# Substitutions in a nanobody against a TetR family regulator

The target, a TetR family transcriptional regulator from Actinomycetes: MRIDAAQRIQKENRVRAAMDRLLRGEIPPGGGCDIKTLAREAGVDRTAFYGNRPCAHLRTEFEQRVQQLQDAGQTPDPKTAQIERLKSEIDKLRNRLNQANSTVEELSDFRTQALARLAAQHEEILRLRATPDPNTNIARLPPTRQKTIGPC

The starting nanobody: QVQLVESGGGLVQTGGSLRLSCAASGRDSDFDLTGWFRQAPGKEREFVSSISSDGDVTFYANSVKGRFTISRDNAKNTVYLQMNSLKAEDTAVYYCAANDDFSLYSRRAESYDYWGQGTQVTVSS

Modelled complex:
Amino acid sequence: MRIDAAQRIQKENRVRAAMDRLLRGEIPPGGGCDIKTLAREAGVDRTAFYGNRPCAHLRTEFEQRVQQLQDAGQTPDPKTAQIERLKSEIDKLRNRLNQANSTVEELSDFRTQALARLAAQHEEILRLRATPDPNTNIARLPPTRQKTIGPC
Amino acid sequence: QVQLVESGGGLVQTGGSLRLSCAASGRDSDFDLTGWFRQAPGKEREFVSSISSDGDVTFYANSVKGRFTISRDNAKNTVYLQMNSLKAEDTAVYYCAANDDFSLYSRRAESYDYWGQGTQVTVSS
């Protein structure tokens, strides 16, 4: 079974892009600069990085780039990285709250409109039930014809 | 249950050599990162060397570069530290350490979840 070369290249580009972000310190909430987070950010199964699997060379590339950063003394402070992760989580939670508030507003508007329509339908039903026969309510202009009061 | 067992420590003269071994056993003992730390009397534990899961990427403290070589044998699930040209300042308890995931902070002890009991290395003049 042959793997599409274009799909393999796209996967590798996603992995390398995620690698670049992590090594710059752009760490997602709950993550770290590690293989687990790299897999998650690239949308690949972590097992793809091991053995003879297609992304094994990319794991080695990540490890080598970590080695180069450490040898150059350019490893960021772990506390700074944690602060950036928490700030990103706060932004995501704020966005979720804003979306939830918008949904509540939309549902409140729908509820208000639905209640108004139900009230109108109820009043119409009451009006129709108070009218025994629609034909007997044909335009009551002044009664010009005798209503039977007595026998004649 | 994971166990890391060090061996190969001992007494050696300055300029001599020792090879430390760290055998990993138990369930889930396929570590992404395995290495060595050491602690001399009265000093803080310090990083010595570590190695990636397939052995392709290695890390060394500046004080041991060129003298120590880390390697691994995945068939035996064992990591080795070959220590050559030993000096008195290499005297310490050497600890094997390992972690499930490879991370940027591989030189920090806090990045390692599993630890051995340590093996003494003494270098005499």

The site spans the target's Cys33 to Lys36, Arg46, Tyr50, a helix from Arg59 to Asp71, and the stretch beyond it through Pro78. The nanobody, or binder, meets it mainly with its CDR2 and CDR3 loops. Numbering is sequential along each chain and follows no antibody scheme. All structures and binding outcomes here are computed, not measured.

## Step 1: Arg107 to Tyr

What does an aromatic ring do here? The binder's Arg107, in CDR3, lies against the target's Gln70, hydrogen-bonds to it, and forms a salt bridge with Asp71.

Prediction: The variant ranks far worse than the start, which remains the running best. No reliable binding arrangement emerges. Tyrosine may lack the charge and flexible reach that suit this polar patch.

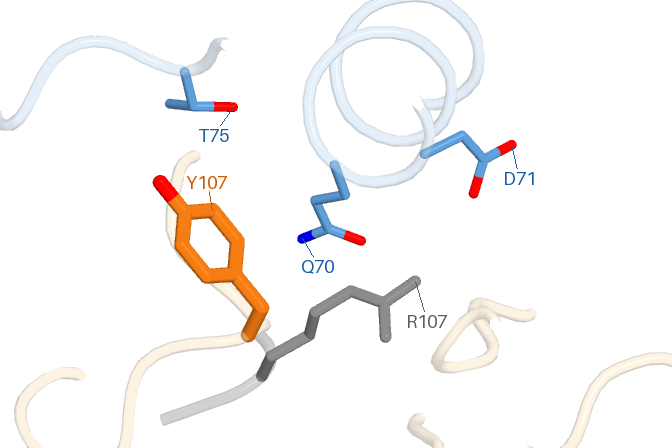
Arg107 to Tyr near Gln70, Asp71 and Thr75, with the old side chain gray, the new one orange and target residues blue. These views use one predicted model apiece and draw its polar contacts as dashes; the description keeps to bonds found in a majority of the models.

## Step 2: Ser53 to Arg

How does a long, positive side chain fare in CDR2? The binder's Ser53 hydrogen-bonds to the target's Arg59.

Prediction: This design is predicted to bind better and becomes the running best. Arg53 gives up that bond and rests against the target's Tyr50, probably because it can reach a ring that serine cannot. Elsewhere, the binder's Tyr105 gains packing and a hydrogen bond with the target's Cys33, while the salt bridge from binder Arg107 to target Asp71 disappears.

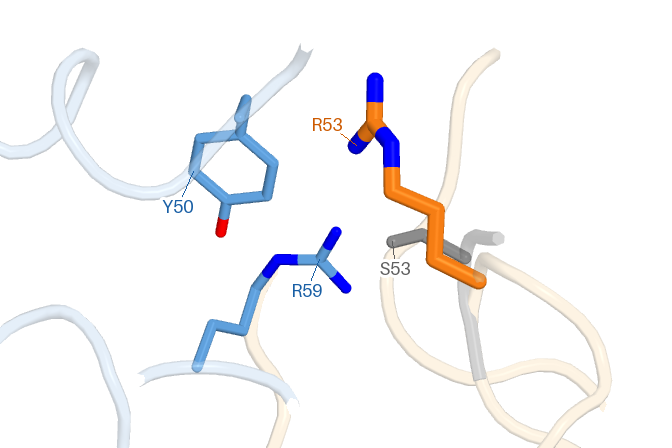
Ser53 to Arg with the target's Tyr50 and Arg59.

## Step 3: Asp54 to Asn

What happens when this CDR2 acid becomes an amide? The binder's Asp54 forms a salt bridge with the target's Arg59.

Prediction: The ranking is about the same, and Asp54 stays. Asn54 only grazes the target's Arg59 and Thr60, suggesting that the salt bridge contributes little overall.

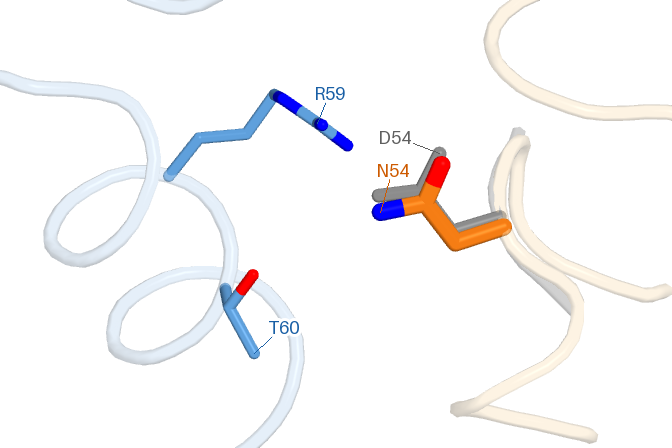
Asp54 to Asn with the target's Arg59 and Thr60.

## Step 4: Asp101 to Asn and Arg108 to Ser

What follows from removing opposite charges in CDR3? The binder's Asp101 hydrogen-bonds to the backbone of the target's Ile35 and Lys36 and pairs with Arg46, but sits near the negative Asp34. The binder's Arg108 pairs with the target's Asp77 and touches Pro78.

Prediction: Together the substitutions are predicted to strengthen binding, and both enter the running best. Both salt bridges go, but Asn101 keeps the bonds to the backbone and adds one to the target's Asp34. Ser108 makes only slight contact, and the binder's Tyr105 now meets the target's Ala81. Turning repulsion into a hydrogen bond is a plausible explanation, though neither substitution is tested alone.

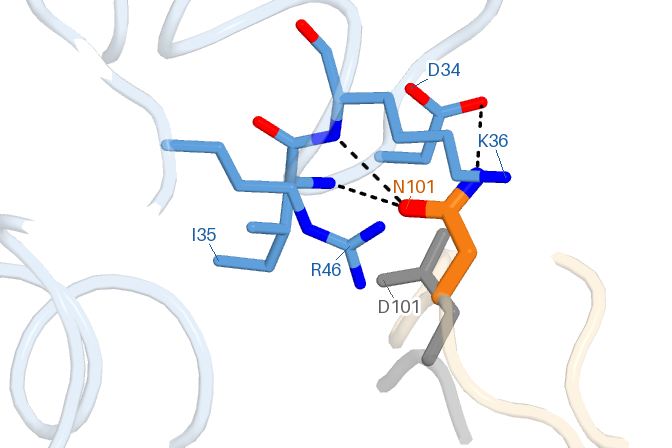
Asp101 to Asn with the target's Asp34, Ile35, Lys36 and Arg46.

## Step 5: Asp56 to Glu and Phe102 to Tyr

How do two modest enlargements fare? The binder's Asp56, in CDR2, brushes the target's Thr60. Its Phe102, in CDR3, nestles against the target's Phe62, Glu63 and Val66, with a main-chain hydrogen bond to Ile35.

Prediction: The pair ranks far worse and is dropped. The complex cannot be modelled with confidence. Phe102 is much more involved in the interface, making its new hydroxyl the likelier cause, but this step cannot separate the two.

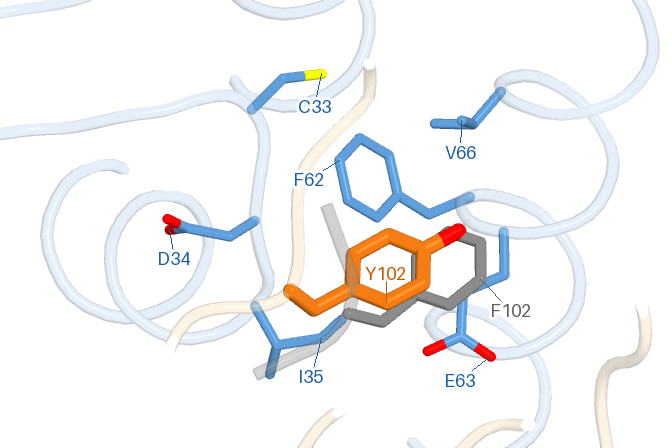
Phe102 to Tyr with target residues including Ile35, Phe62, Glu63 and Val66.

## Step 6: Tyr105 to Trp and Arg107 to Tyr

What does more aromatic bulk do in CDR3? The binder's Tyr105 touches the target's Gly32, Cys33 and Ala81 and hydrogen-bonds to the Cys33 backbone. Its Arg107 hydrogen-bonds to the target's Gln70.

Prediction: This variant is predicted to bind far worse, so neither change is kept. Trp105 lies against the target's Pro78 instead, and Tyr107 touches Gln70 without bonding to it. The binder's Ser106 also loses its bond to Gln70, and Leu104 leaves the target's Pro76. Given step 1, Tyr107 could account for much of the loss.

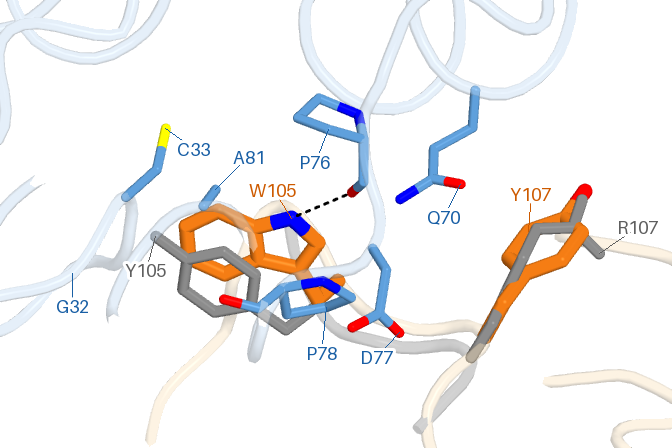
Tyr105 to Trp and Arg107 to Tyr with target residues including Cys33, Gln70, Pro78 and Ala81.

## Step 7: Phe102 to Ile and Leu104 to Lys

How does CDR3 respond to a branch and a charge? The binder's Phe102 contacts the target's Phe62, Glu63 and Val66. Its Leu104 sits against the target's Cys33, Val66 and Pro76, and its backbone bonds to Cys33 and Gln70.

Prediction: The result ranks far worse, and the running best stands. No dependable placement is found. Losing the ring or putting a charge among nonpolar groups could each be responsible.

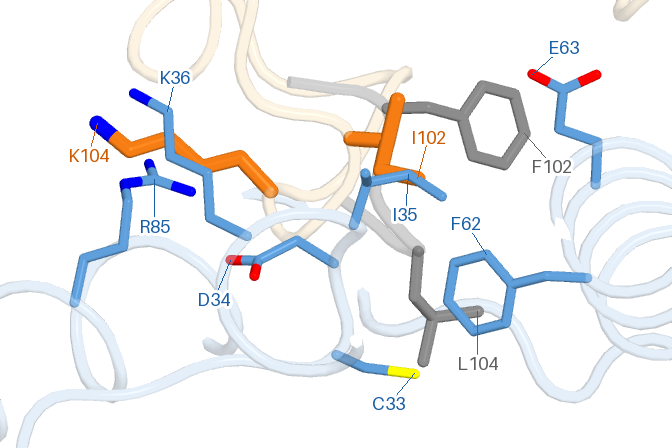
Phe102 to Ile and Leu104 to Lys, laid onto the earlier design's pose, near target residues including Cys33, Ile35, Phe62 and Glu63.

## Step 8: Thr58 to Val and Phe102 to Val

What does valine do at these positions? The binder's Thr58, in CDR2, bonds through its backbone to the target's Gln67, while Phe102 covers the patch around the target's Phe62 and Val66.

Prediction: The substitutions are predicted to weaken binding greatly and are discarded. The binder's position is again uncertain. Val58 could in principle keep a backbone bond, so suspicion falls on Val102, which may be too small for the patch.

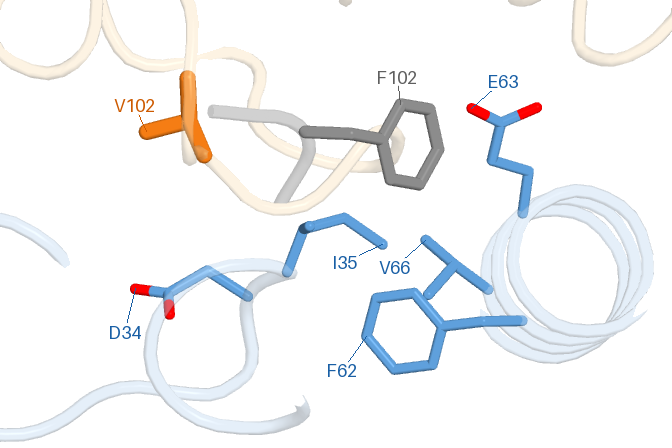
Phe102 to Val, laid onto the earlier design's pose, near target residues including Ile35, Phe62, Glu63 and Val66.

## Step 9: Arg107 to Met and Ser111 to Lys

What happens when a positive charge moves along CDR3? The binder's Arg107 hydrogen-bonds to the target's Gln70, and its Ser111 skims the target's Arg85.

Prediction: This design ranks far worse and is set aside. Neither new side chain holds a consistent contact, and the binder's Phe59, Leu104 and Tyr105 each lose some packing. Methionine cannot replace arginine as a hydrogen-bond donor, and lysine may be repelled by the target's Arg85. Either could matter.

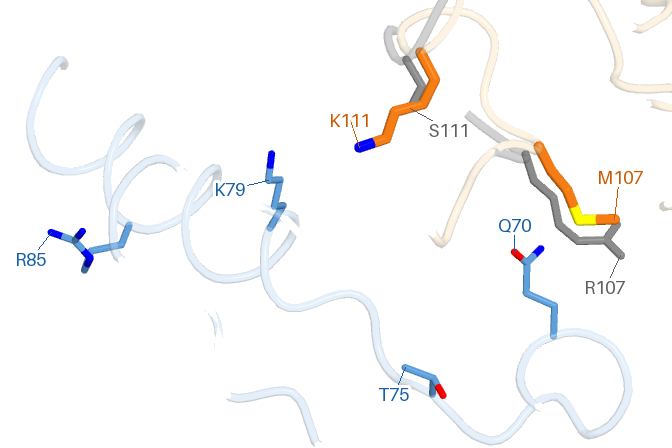
Arg107 to Met and Ser111 to Lys with the target's Gln70, Thr75, Lys79 and Arg85.

## Step 10: Asn101 to Gly

What happens without a side chain here? The binder's Asn101 hydrogen-bonds to the target's Asp34 and to the backbone of Ile35 and Lys36.

Prediction: The glycine variant is predicted to bind far worse, and Asn101 stays. No convincing complex is obtained. Glycine probably removes the anchoring to the target's backbone that both Asp and Asn provide, and it may loosen CDR3.

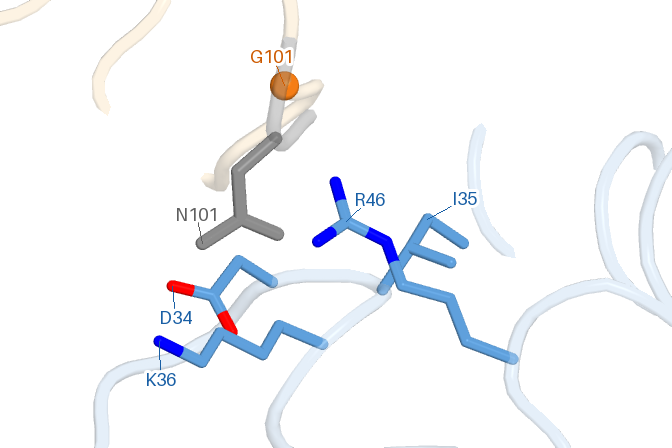
Asn101 to Gly with the target's Asp34, Ile35, Lys36 and Arg46.

## Step 11: Phe102 to Tyr

What does the hydroxyl do on its own? The binder's Phe102 ring lies against the target's Phe62, Glu63 and Val66.

Prediction: Tyr102 ranks far worse and is not kept. It yields no trustworthy binding arrangement, so this substitution is enough to explain step 5. The patch may offer the hydroxyl neither room nor a partner.

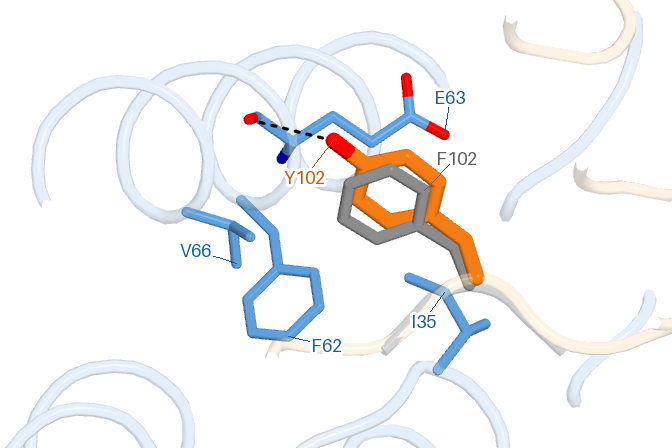
Phe102 to Tyr with the target's Ile35, Phe62, Glu63 and Val66.

## Step 12: Asp54 to Lys and Ser106 to Thr

How do a reversed charge and an added methyl combine? The binder's Asp54 pairs with the target's Arg59, and its Ser106, in CDR3, hydrogen-bonds to the target's Gln70.

Prediction: Predicted binding is essentially unchanged, as is the running best. Lys54 makes little contact with Arg59, while Thr106 keeps the bond to Gln70. The binder's framework Lys65 gains a salt bridge with the target's Asp71, but binder Asp56 nears the like-charged target Glu63, and Tyr105 loses some contacts. These shifts may cancel, and the Asp54 salt bridge again looks dispensable.

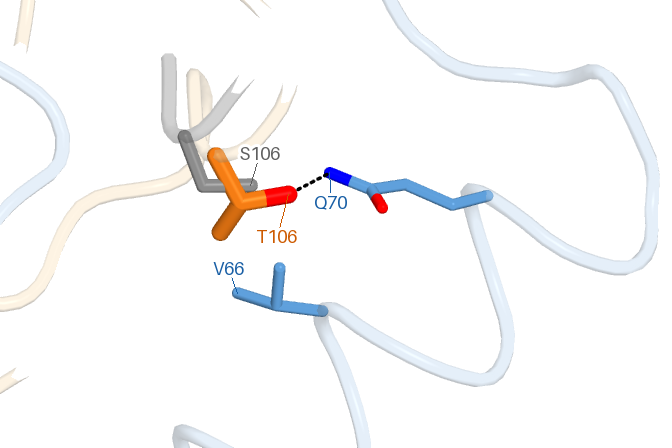
Ser106 to Thr with the target's Val66 and Gln70.

## Step 13: Asp54 to Trp and Tyr105 to Trp

What does tryptophan do in both loops? The binder's Asp54 pairs with the target's Arg59, and its Tyr105 touches the target's Gly32, Cys33 and Ala81.

Prediction: The pair is predicted to weaken binding sharply and is dropped. The modelled placement is unreliable. Position 54 tolerates Asn and Lys, and Trp105 also appears in step 6, so crowding at 105 is plausible. Neither tryptophan is tested alone, however.

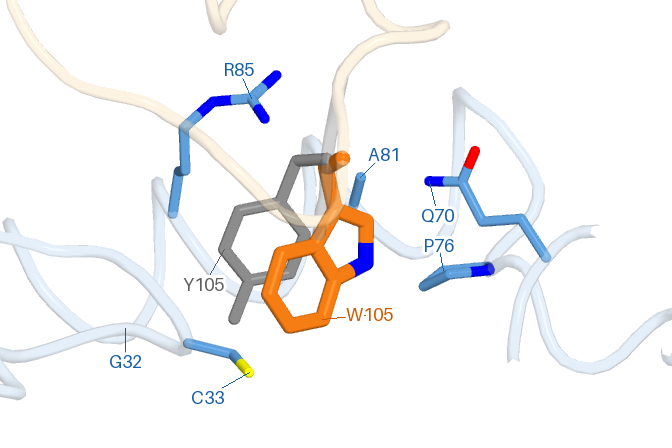
Tyr105 to Trp, laid onto the earlier design's pose, near target residues including Gly32, Cys33, Pro76 and Ala81.

## Step 14: Phe102 to Leu

How does leucine compare with the ring? The binder's Phe102 contacts the target's Phe62, Glu63 and Val66, and its main chain bonds to Ile35.

Prediction: Leu102 ranks far worse, so phenylalanine stays. Leucine keeps the main-chain bond and touches the target's Ile35, Glu63 and Val66, but no longer reaches Phe62. Taken with the Tyr, Ile and Val variants, this suggests a close fit for an unsubstituted aromatic ring.

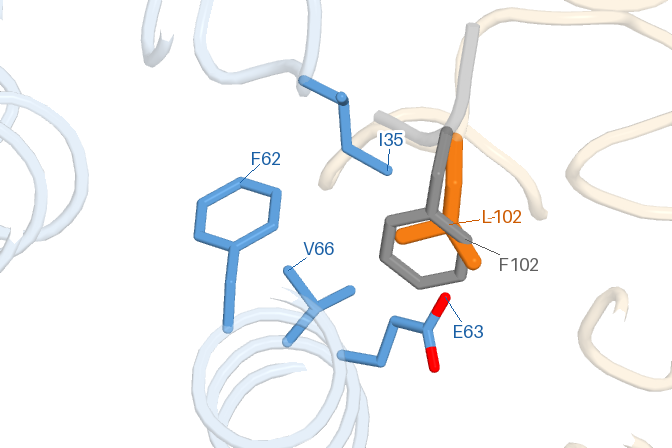
Phe102 to Leu with the target's Ile35, Phe62, Glu63 and Val66.

## Step 15: Ser52 to Thr and Ser106 to Val

What does branching do at two serines? The binder's Ser52, in CDR2, only just reaches the target's Glu63, and its Ser106 hydrogen-bonds to the target's Gln70.

Prediction: This design is predicted to bind better and becomes the running best. Thr52 now packs against Glu63, and Val106 trades the hydrogen bond for packing against Gln70. The binder's Tyr105 loses its contact with the target's Gly32 and its bond to Cys33. Snugger packing may explain the gain, but the credit cannot be divided between the substitutions.

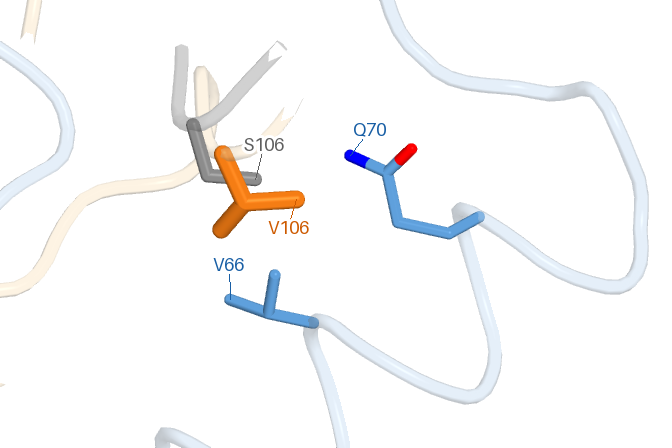
Ser106 to Val with the target's Val66 and Gln70.

## The final design

The overall best carries Ser52 to Thr, Ser53 to Arg, Asp101 to Asn, Ser106 to Val and Arg108 to Ser. It ranks far better than the start, with a confidently predicted interface.

Its sequence: QVQLVESGGGLVQTGGSLRLSCAASGRDSDFDLTGWFRQAPGKEREFVSSITRDGDVTFYANSVKGRFTISRDNAKNTVYLQMNSLKAEDTAVYYCAANDNFSLYVRSAESYDYWGQGTQVTVSS

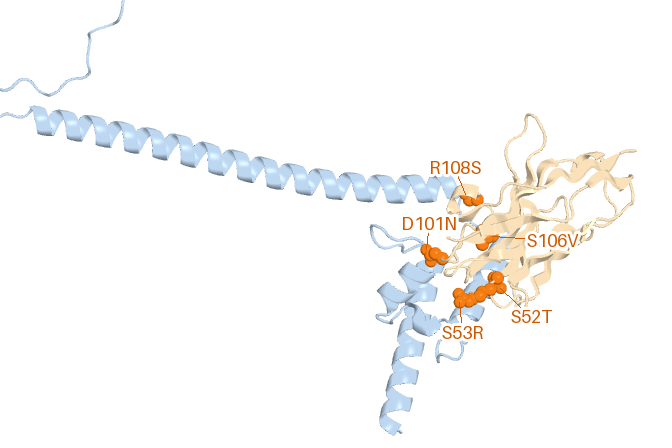
The final complex, with the target pale blue, the binder pale orange and side chains that differ from the start as orange spheres.

## What this target wants from a binder

The predictions favor an interface built around CDR3. They call for phenylalanine at binder position 102, against the target's Phe62 and Val66, and a small hydrogen-bonding side chain at 101, best seen with Asn beside the target's Asp34. They also favor keeping Arg107 bonded to the target's Gln70 and, less directly, the nonpolar Leu104.

In CDR2, the predictions favor Arg53 reaching the target's Tyr50, while the charge at 54 matters little. Thr52 with Val106, and Ser108 with Asn101, are supported only as pairs. The binder's Asp32, Val57 and Phe59 also contact the target but are never varied.

The predictions argue against Tyr or Leu at 102, Gly at 101 and Tyr at 107. Ile or Val at 102, Lys at 104, Trp at 105 and Met at 107 also warrant caution, though each appears only alongside another substitution.